Side-chain swaps in a nanobody against a NIPSNAP family protein

The target is a NIPSNAP family protein from Actinomycetota, possibly a single domain of it.

Target sequence: MLLCGKILSTDRREMTAQLRRYEVEAGEIDRLVEWFPTIAAVRDQYGFTIEAAYADTENSEFVWIVSYPGDIEAFEAAVADYNDSPERAAAFDGFNSPVTKMHLSYVAKAL

Starting nanobody, numbered sequentially rather than by an antibody scheme: QVQLQESGGGLVQAGGSLRLSCAASGGTSRIYTTAWFRQAPGKAREFAAGIFTDVGRIDYEDSVKGRFTISRDNAKNTMYLQMNSLKPEDTAVYYCAALLRYSSGLPVEEKDYSYWGKGTQVTVSS

A model of the two together, with the target as the first chain:
């Protein structure tokens, strides 16, 4: 829908995307990969989209991108709700994460 | 502005146990990376145990592994440190610390943390 008297340069919805790169304990990457769908399902349930997720087994790293509609404030509010959720708590129950270092940044699509 | 308040310190004989609490207030983000640091007399303040909530990881300094257990009750916004089999070398002021977000590494250094409690004294006699 075009508003009368306005020219819209784009109709893309604003999205906030976060790149998450994890360094993982040697020998533990397969365990992280096996568990990841569990937490990805909780992210989806809370309105996040998993844009990509890749295991770099040779270097023992896991890289994924997660997005949410709106700006950084909206993203971080959604993270707070997700972090407090019983579903997230259940997904992490008994899972001792092998992540030893993480590199997080907000990113934009290049394509 | 997060405010942190430790409690539960005291004097205990070697081999004994203590449970420390760290209550958070201030109406800020519910996302905390939280940790206990300790400072022995004449020493730098050093990491003892941490909950890295974003990635679901709990870490301990080597000298406390198997004896200390860190946990968190999100409903009460309170972190705990259960300290068992205490030794005289565990004598220190214990500080809780918090960080709302982080950009790299697991925050195991004092400079990584933005919010600090006042500390609670733990004294372990032989």
């Amino acid at each position: 829908m075009l508003l009368c008297g306005k020219i819209l340069s784009t109709d893309r919805r604003e999205m906030t995307a976060q790149l998450r790169r994890y360094e993982v304990e040697a020998g533990e990457i397969d365990r992280l990969v096996e568990w990841f769908p569990t937490i990805a399902a909780v992210r989806d349930q809370y309105g996040f989209t998993i844009e990509a997720a890749y295991a770099d087994t040779e270097n023992s790293e896991f890289v994924w991108i997660v997005s949410y509609p709106g700006d950084i404030e909206a993203f971080e509010a959604a993270v707070a709700d997700y972090n407090d959720s019983p579903e997230r708590a259940a997904a992490f129950d008994g899972f001792n994460s092998p992540v030893t270092k993480m590199h997080l940044s907000y990113v934009a699509k290049a394509l | 502005q997060v405010q942190l308040q430790e409690s539960g310190g005291g004097l205990v004989q070697a081999g004994g146990s203590l449970r420390l609490s760290c209550a958070a207030s201030g109406g800020t983000s519910r996302i905390y990376t939280t940790a206990w640091f300790r400072q022995a007399p004449g020493k730098a303040r050093e990491f003892a145990a941490g909950i890295f909530t974003d990635v679901g990881r709990i870490d301990y300094e080597d000298s406390v592994k198997g004896r200390f257990t860190i946990s968190r009750d999100n409903a009460k916004n309170t972190m705990y440190l259960q300290m068992n089999s205490l030794k005289p070398e565990d004598t220190a002021v214990y500080y809780c610390a918090a960080l709302l977000r982080y950009s790299s590494g697991l925050p195991v250094e004092e400079k990584d943390y933005s919010y600090w409690g006042k500390g609670t004294q733990v004294t372990v006699s032989s």

All structures and binding effects here are predictions from modelled interfaces, not measurements.

1. Q: Binder G56, in CDR2, makes a backbone hydrogen bond with target S97, while Y102, in CDR3, grazes target M102 and L104. Does G56L+Y102L raise, lower or preserve binding relative to the starting design, our first reference? A: It is predicted to lower it. The mutant has no reliable docked arrangement, and neither swap can be blamed individually.

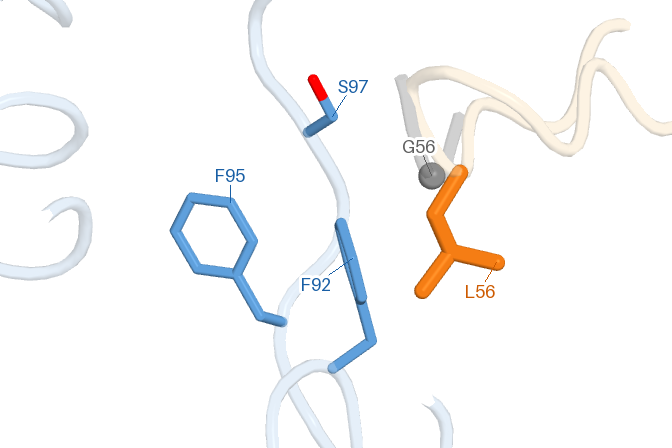
G56L near target F92, F95 and S97, with the old side chain gray, the new one orange and target residues blue. In every panel, a dashed line is a polar contact in that particular model; the text counts only contacts that most of the models share.

2. Q: What is the expected outcome of G56R alone, at the glycine that bonds to target S97? A: Probably diminished binding. The complex cannot be modelled with confidence. A long, charged side chain may fit poorly against this target loop.

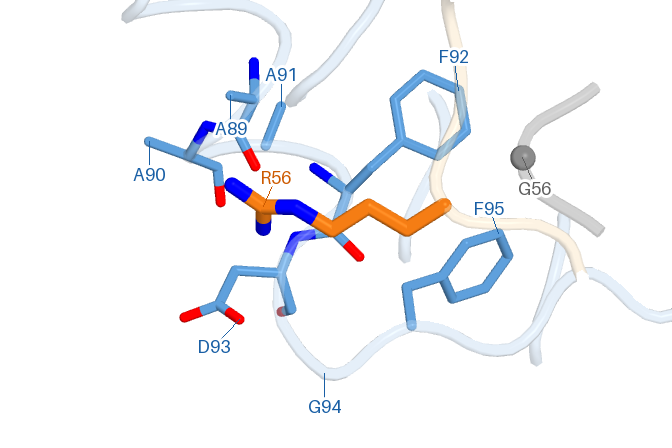
G56R, laid onto the reference pose, with target residues A89 through F95.

3. Q: Binder R57, in CDR2, forms a salt bridge with target E25 and hydrogen-bonds to the backbone of target S97. How would an R57N mutant's affinity compare? A: Lower predicted affinity than the reference, with an uncertain placement. Asparagine is short and neutral, so it presumably cannot replace the salt bridge.

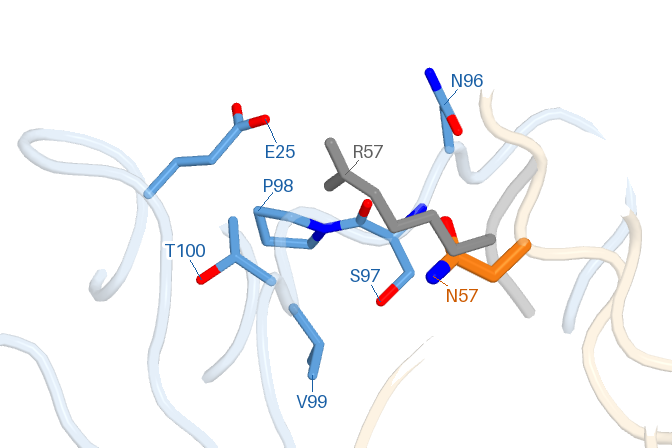
R57N, laid onto the reference pose, with target E25 and N96 through T100.

4. Q: Binder S29, in CDR1, has no lasting target contact, and G105, in CDR3, brushes target K101 and M102. Does S29R+G105Y weaken binding? A: No, it is predicted to strengthen it greatly, and this mutant becomes the reference. Y105 rests against target H103, while R29 finds no regular partner. Binder Y102 gains hydrogen bonds to target Q18 and Y106, and binder S104 pairs backbones with target L104, though binder D54 and L106 lose some packing. Better seating of CDR3 along the target strand may explain the gain, but neither swap is tested alone.

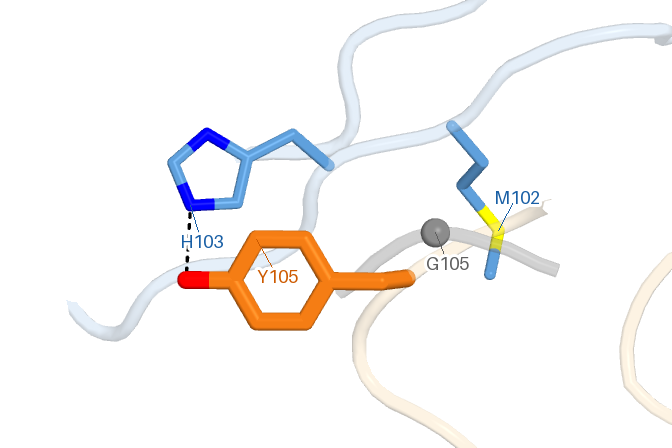
G105Y with target M102 and H103, the old binder laid onto the new pose.

5. Q: Binder P107, in CDR3, lightly touches target T100 and K101. Is P107V worth making? A: Probably not; binding is predicted to fall sharply. Valine makes no consistent contact. Despite added packing elsewhere, binder S104 and L106 lose backbone bonds to the target strand, and binder R101 loses its salt bridge to target E76. Proline's rigid ring may hold the loop in shape.

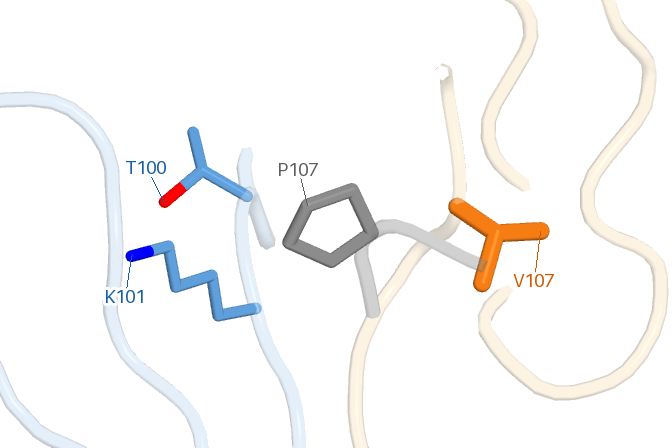
P107V with target T100 and K101.

6. Q: Binder F52, in CDR2, has no persistent contact with the target. How does F52L compare with the reference? A: It probably outperforms it, and is carried forward. The pose shifts, and binder L52 and D54 both settle against target M102. Binder Y102 and framework N74 gain hydrogen bonds to the target backbone, while binder R30, Y32 and R57 lose packing. The smaller hydrophobic side chain may let CDR2 fit around the methionine.

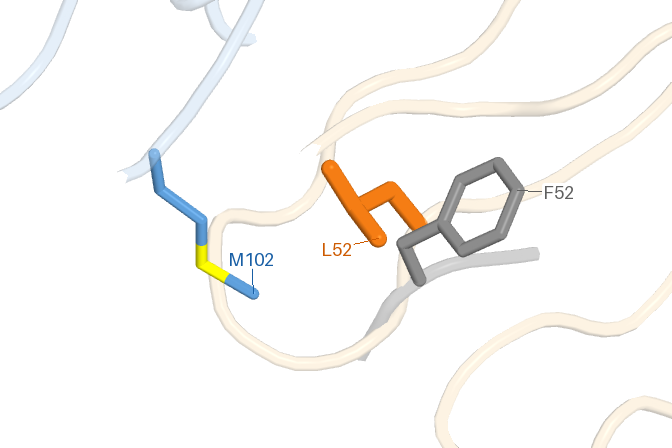
F52L with target M102.

7. Q: Binder D54, in CDR2, forms a salt bridge with target R20, makes a backbone hydrogen bond to target R88 and lies against target M102. Does D54S raise, lower or preserve binding? A: It lowers predicted binding considerably. Serine keeps the R88 and M102 contacts but cannot form the salt bridge, suggesting that the negative charge matters. Binder L52 also comes away from target M102.

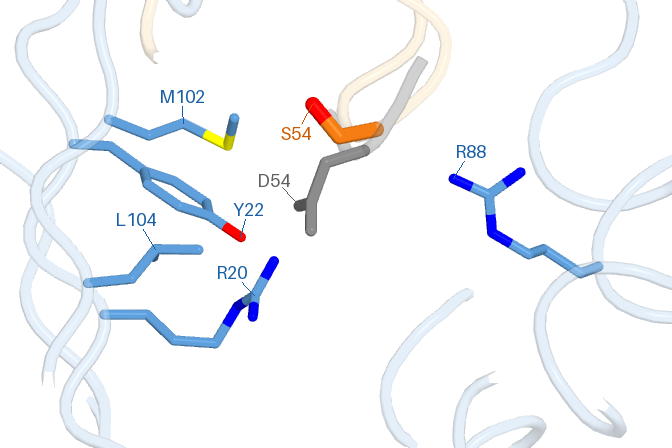
D54S with target R20, Y22, R88, M102 and L104.

8. Q: What is the expected outcome of R57I, replacing the binder arginine that reaches target E25 and S97? A: Probably much diminished binding, and no dependable pose emerges. Like asparagine, isoleucine lacks the reach and positive charge that target E25 seems to need.

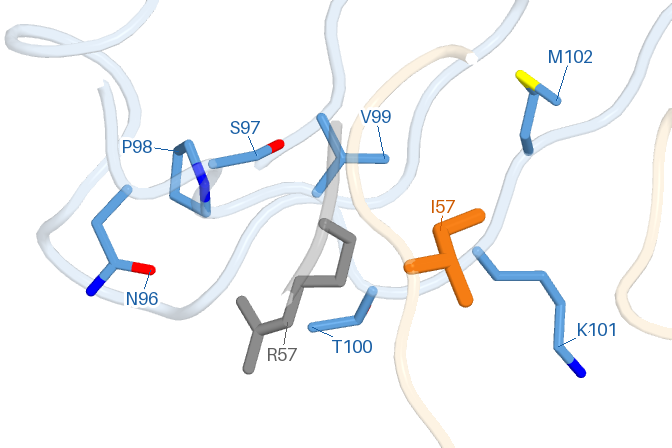
R57I with target residues N96 through M102.

9. Q: Binder S104, in CDR3, now leans on target K101 and pairs backbones with target M102. How would an S104Y mutant's affinity compare? A: Lower than the reference, by prediction. Tyrosine keeps the backbone bond and contacts target M102 and L104 instead of K101, but binder Y102 loses its hydrogen bonds to their backbones. The bulky ring may displace this neighbour.

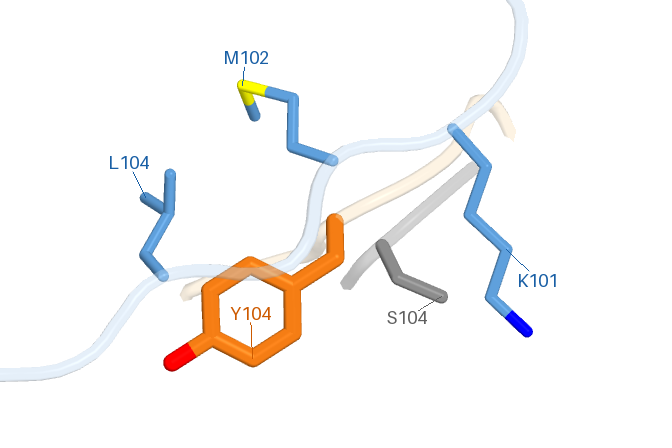
S104Y with target K101, M102 and L104.

10. Q: Binder G56 still offers only its backbone bond with target S97. Does G56N weaken binding? A: No, it is predicted to strengthen it, giving a new reference. Asparagine keeps that bond, nestles against target F92 and hydrogen-bonds to the backbone of target F95, although binder Y102 loses its bond to target L104. The compact amide appears to suit this loop, and asparagine also tolerates backbone angles otherwise typical of glycine.

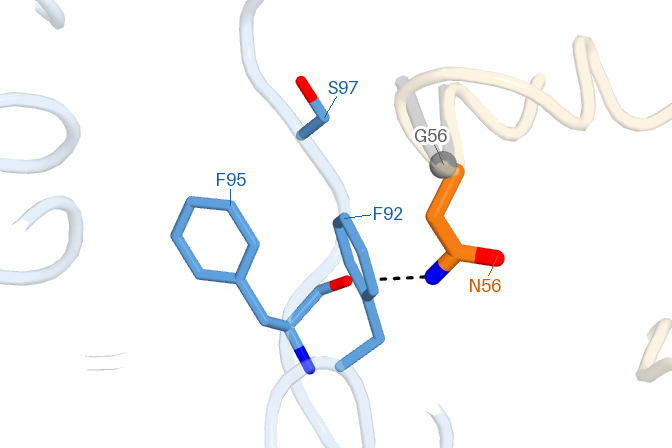
G56N with target F92, F95 and S97.

11. Q: Binder N56 engages target F92, F95 and S97, and binder S104 engages target K101 and M102. Is N56F+S104M worth making? A: Probably not; a large drop in binding is predicted. F56 keeps the F92 packing without the hydrogen bonds. M104 keeps its backbone bond but packs against target M102 instead of K101. The lost polar contacts are a plausible cause, though either swap could contribute.

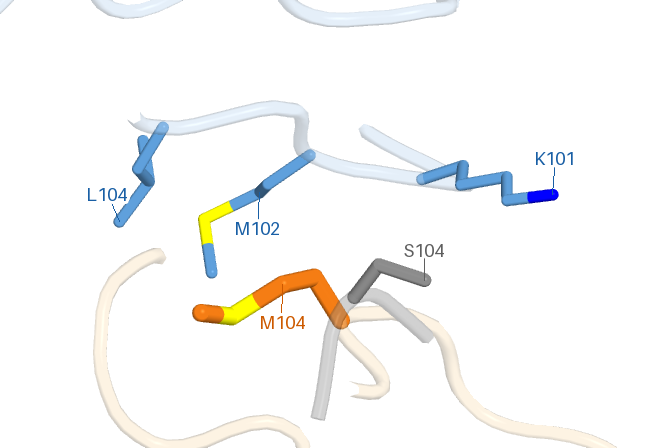
S104M with target K101, M102 and L104.

12. Q: Binder T53, in CDR2, hydrogen-bonds through its backbone to target R88, and S114, in CDR3, makes no stable contact. How does T53L+S114D compare with the reference? A: It probably matches it, and is not adopted. L53 keeps the bond, which needs no particular side chain, and D114 remains unengaged.

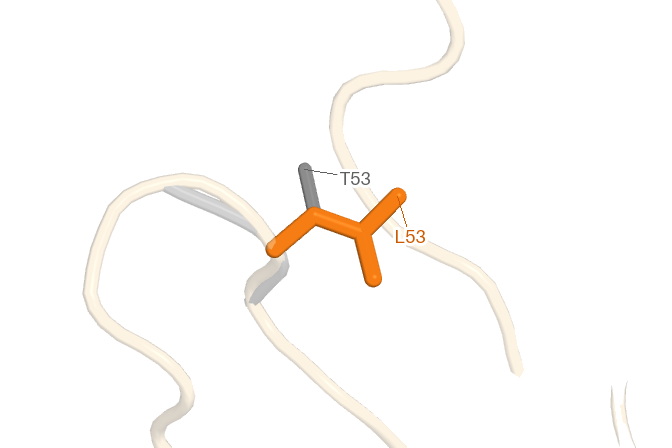
T53L, with no target residue near enough to draw.

13. Q: Binder L52 sits against target M102, and binder Y105 now only skims target T100 and K101. Does L52M+Y105I raise, lower or preserve binding? A: It is predicted to lower it. M52 keeps the M102 contact, I105 meets target K101, and binder Y102 regains its bond to target L104. These contacts do not explain the decline, and the swaps' effects cannot be separated.

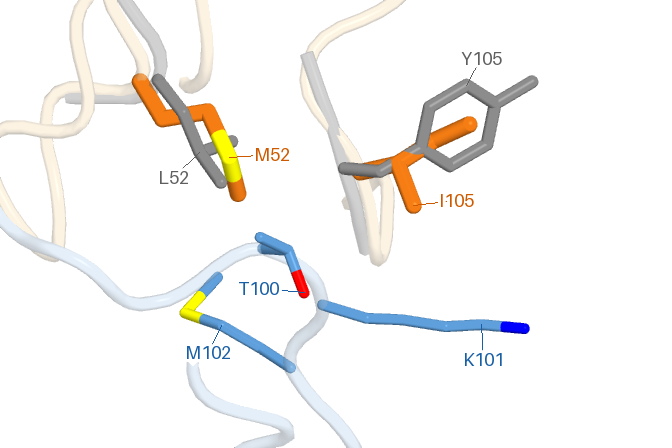
L52M+Y105I with target T100, K101 and M102.

14. Q: What is the expected outcome of N56T, at the binder asparagine that contacts target F92, F95 and S97? A: Probably much diminished binding, with no trustworthy model of the complex. Being small and polar is apparently not enough. Threonine lacks the amide, and its branching near the backbone may strain the turn.

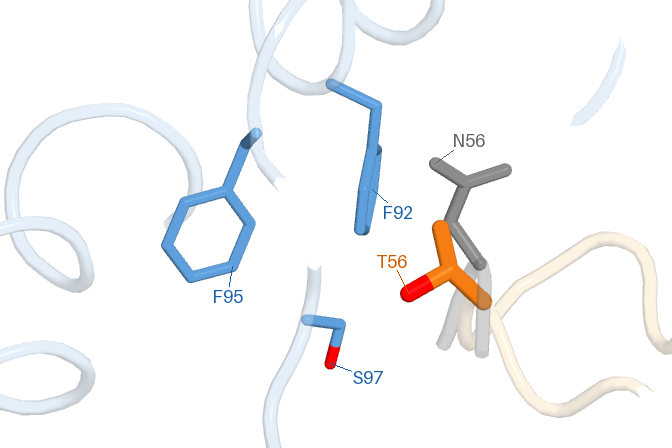
N56T with target F92, F95 and S97.

15. Q: Binder D54 contacts target R20, R88 and M102, and I58, also in CDR2, makes a backbone hydrogen bond to target N96. How would a D54T+I58S mutant's affinity compare? A: Far lower predicted affinity than the reference. Both positions keep their backbone bonds and T54 still touches target M102, but the R20 salt bridge disappears. This echoes D54S, although I58S may share the blame.

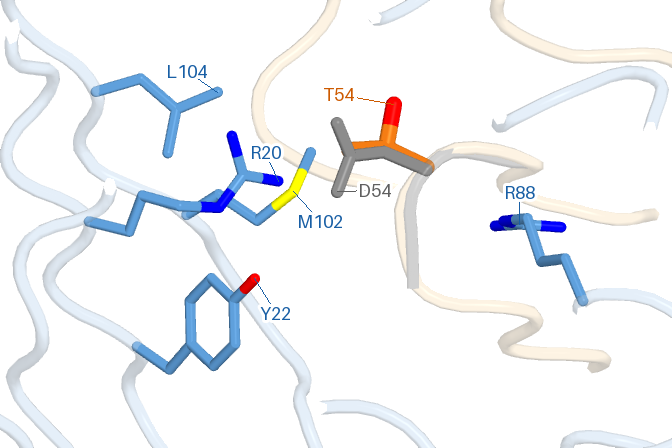
D54T with target R20, Y22, R88, M102 and L104.

16. Q: Binder S114 has no regular partner on the target. Does S114D alone weaken binding? A: No, predicted binding looks unaffected, and the reference stands. Aspartate also stays out of the interface. This suggests that T53L, paired with it earlier, is roughly neutral too.

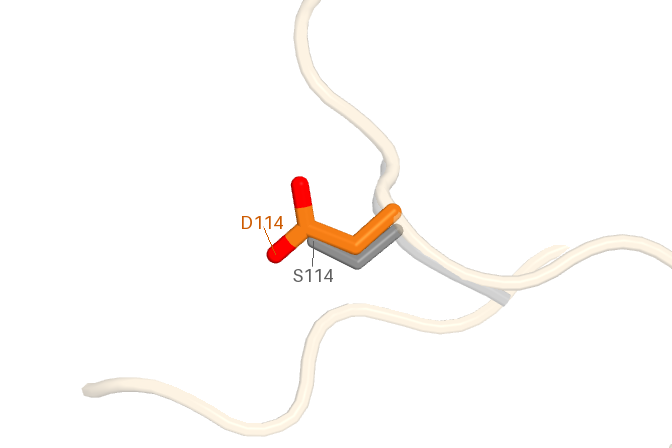
S114D, with no target residue near enough to draw.

The best design is the mutant from trial 10, carrying S29R+F52L+G56N+G105Y. It is predicted to bind far better than the starting nanobody, and its interface is modelled with confidence.

Final sequence: QVQLQESGGGLVQAGGSLRLSCAASGGTRRIYTTAWFRQAPGKAREFAAGILTDVNRIDYEDSVKGRFTISRDNAKNTMYLQMNSLKPEDTAVYYCAALLRYSSYLPVEEKDYSYWGKGTQVTVSS

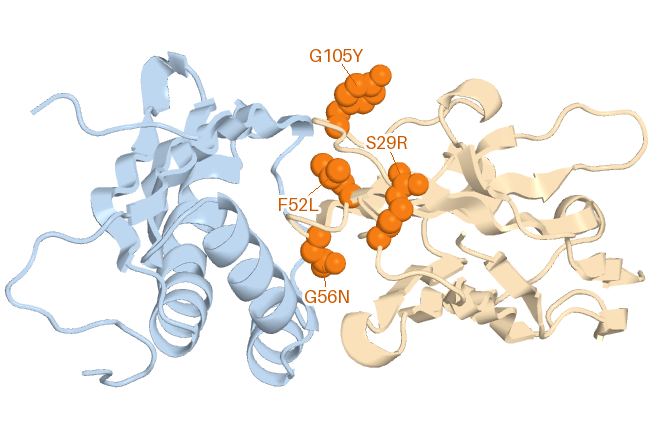
The final complex, with the target pale blue, the binder pale orange and side chains that differ from the start as orange spheres.

The predictions favor an interface carried mainly by CDR2, with complementary charges: binder D54 facing target R20, and binder R57 facing target E25. They favor leucine over phenylalanine at binder position 52, against target M102, and asparagine at 56, where it can both pack against target F92 and hydrogen-bond to the adjoining loop. Binder V55, never varied, adds hydrophobic contact with target Y22, V99 and M102.

In CDR3, the predictions favor a small serine at 104, with binder Y102 beside it, both bonding to the backbone of target M102, and proline at 107, probably for loop shape. Binder Y105 is worth keeping, though its benefit is not separated from that of R29. Binder positions 53 and 114 appear tolerant of the swaps tried. The changes to avoid are removing the charge at 54 or 57, putting arginine, threonine or probably a large hydrophobic residue at 56, adding bulk at 104, and replacing the proline at 107.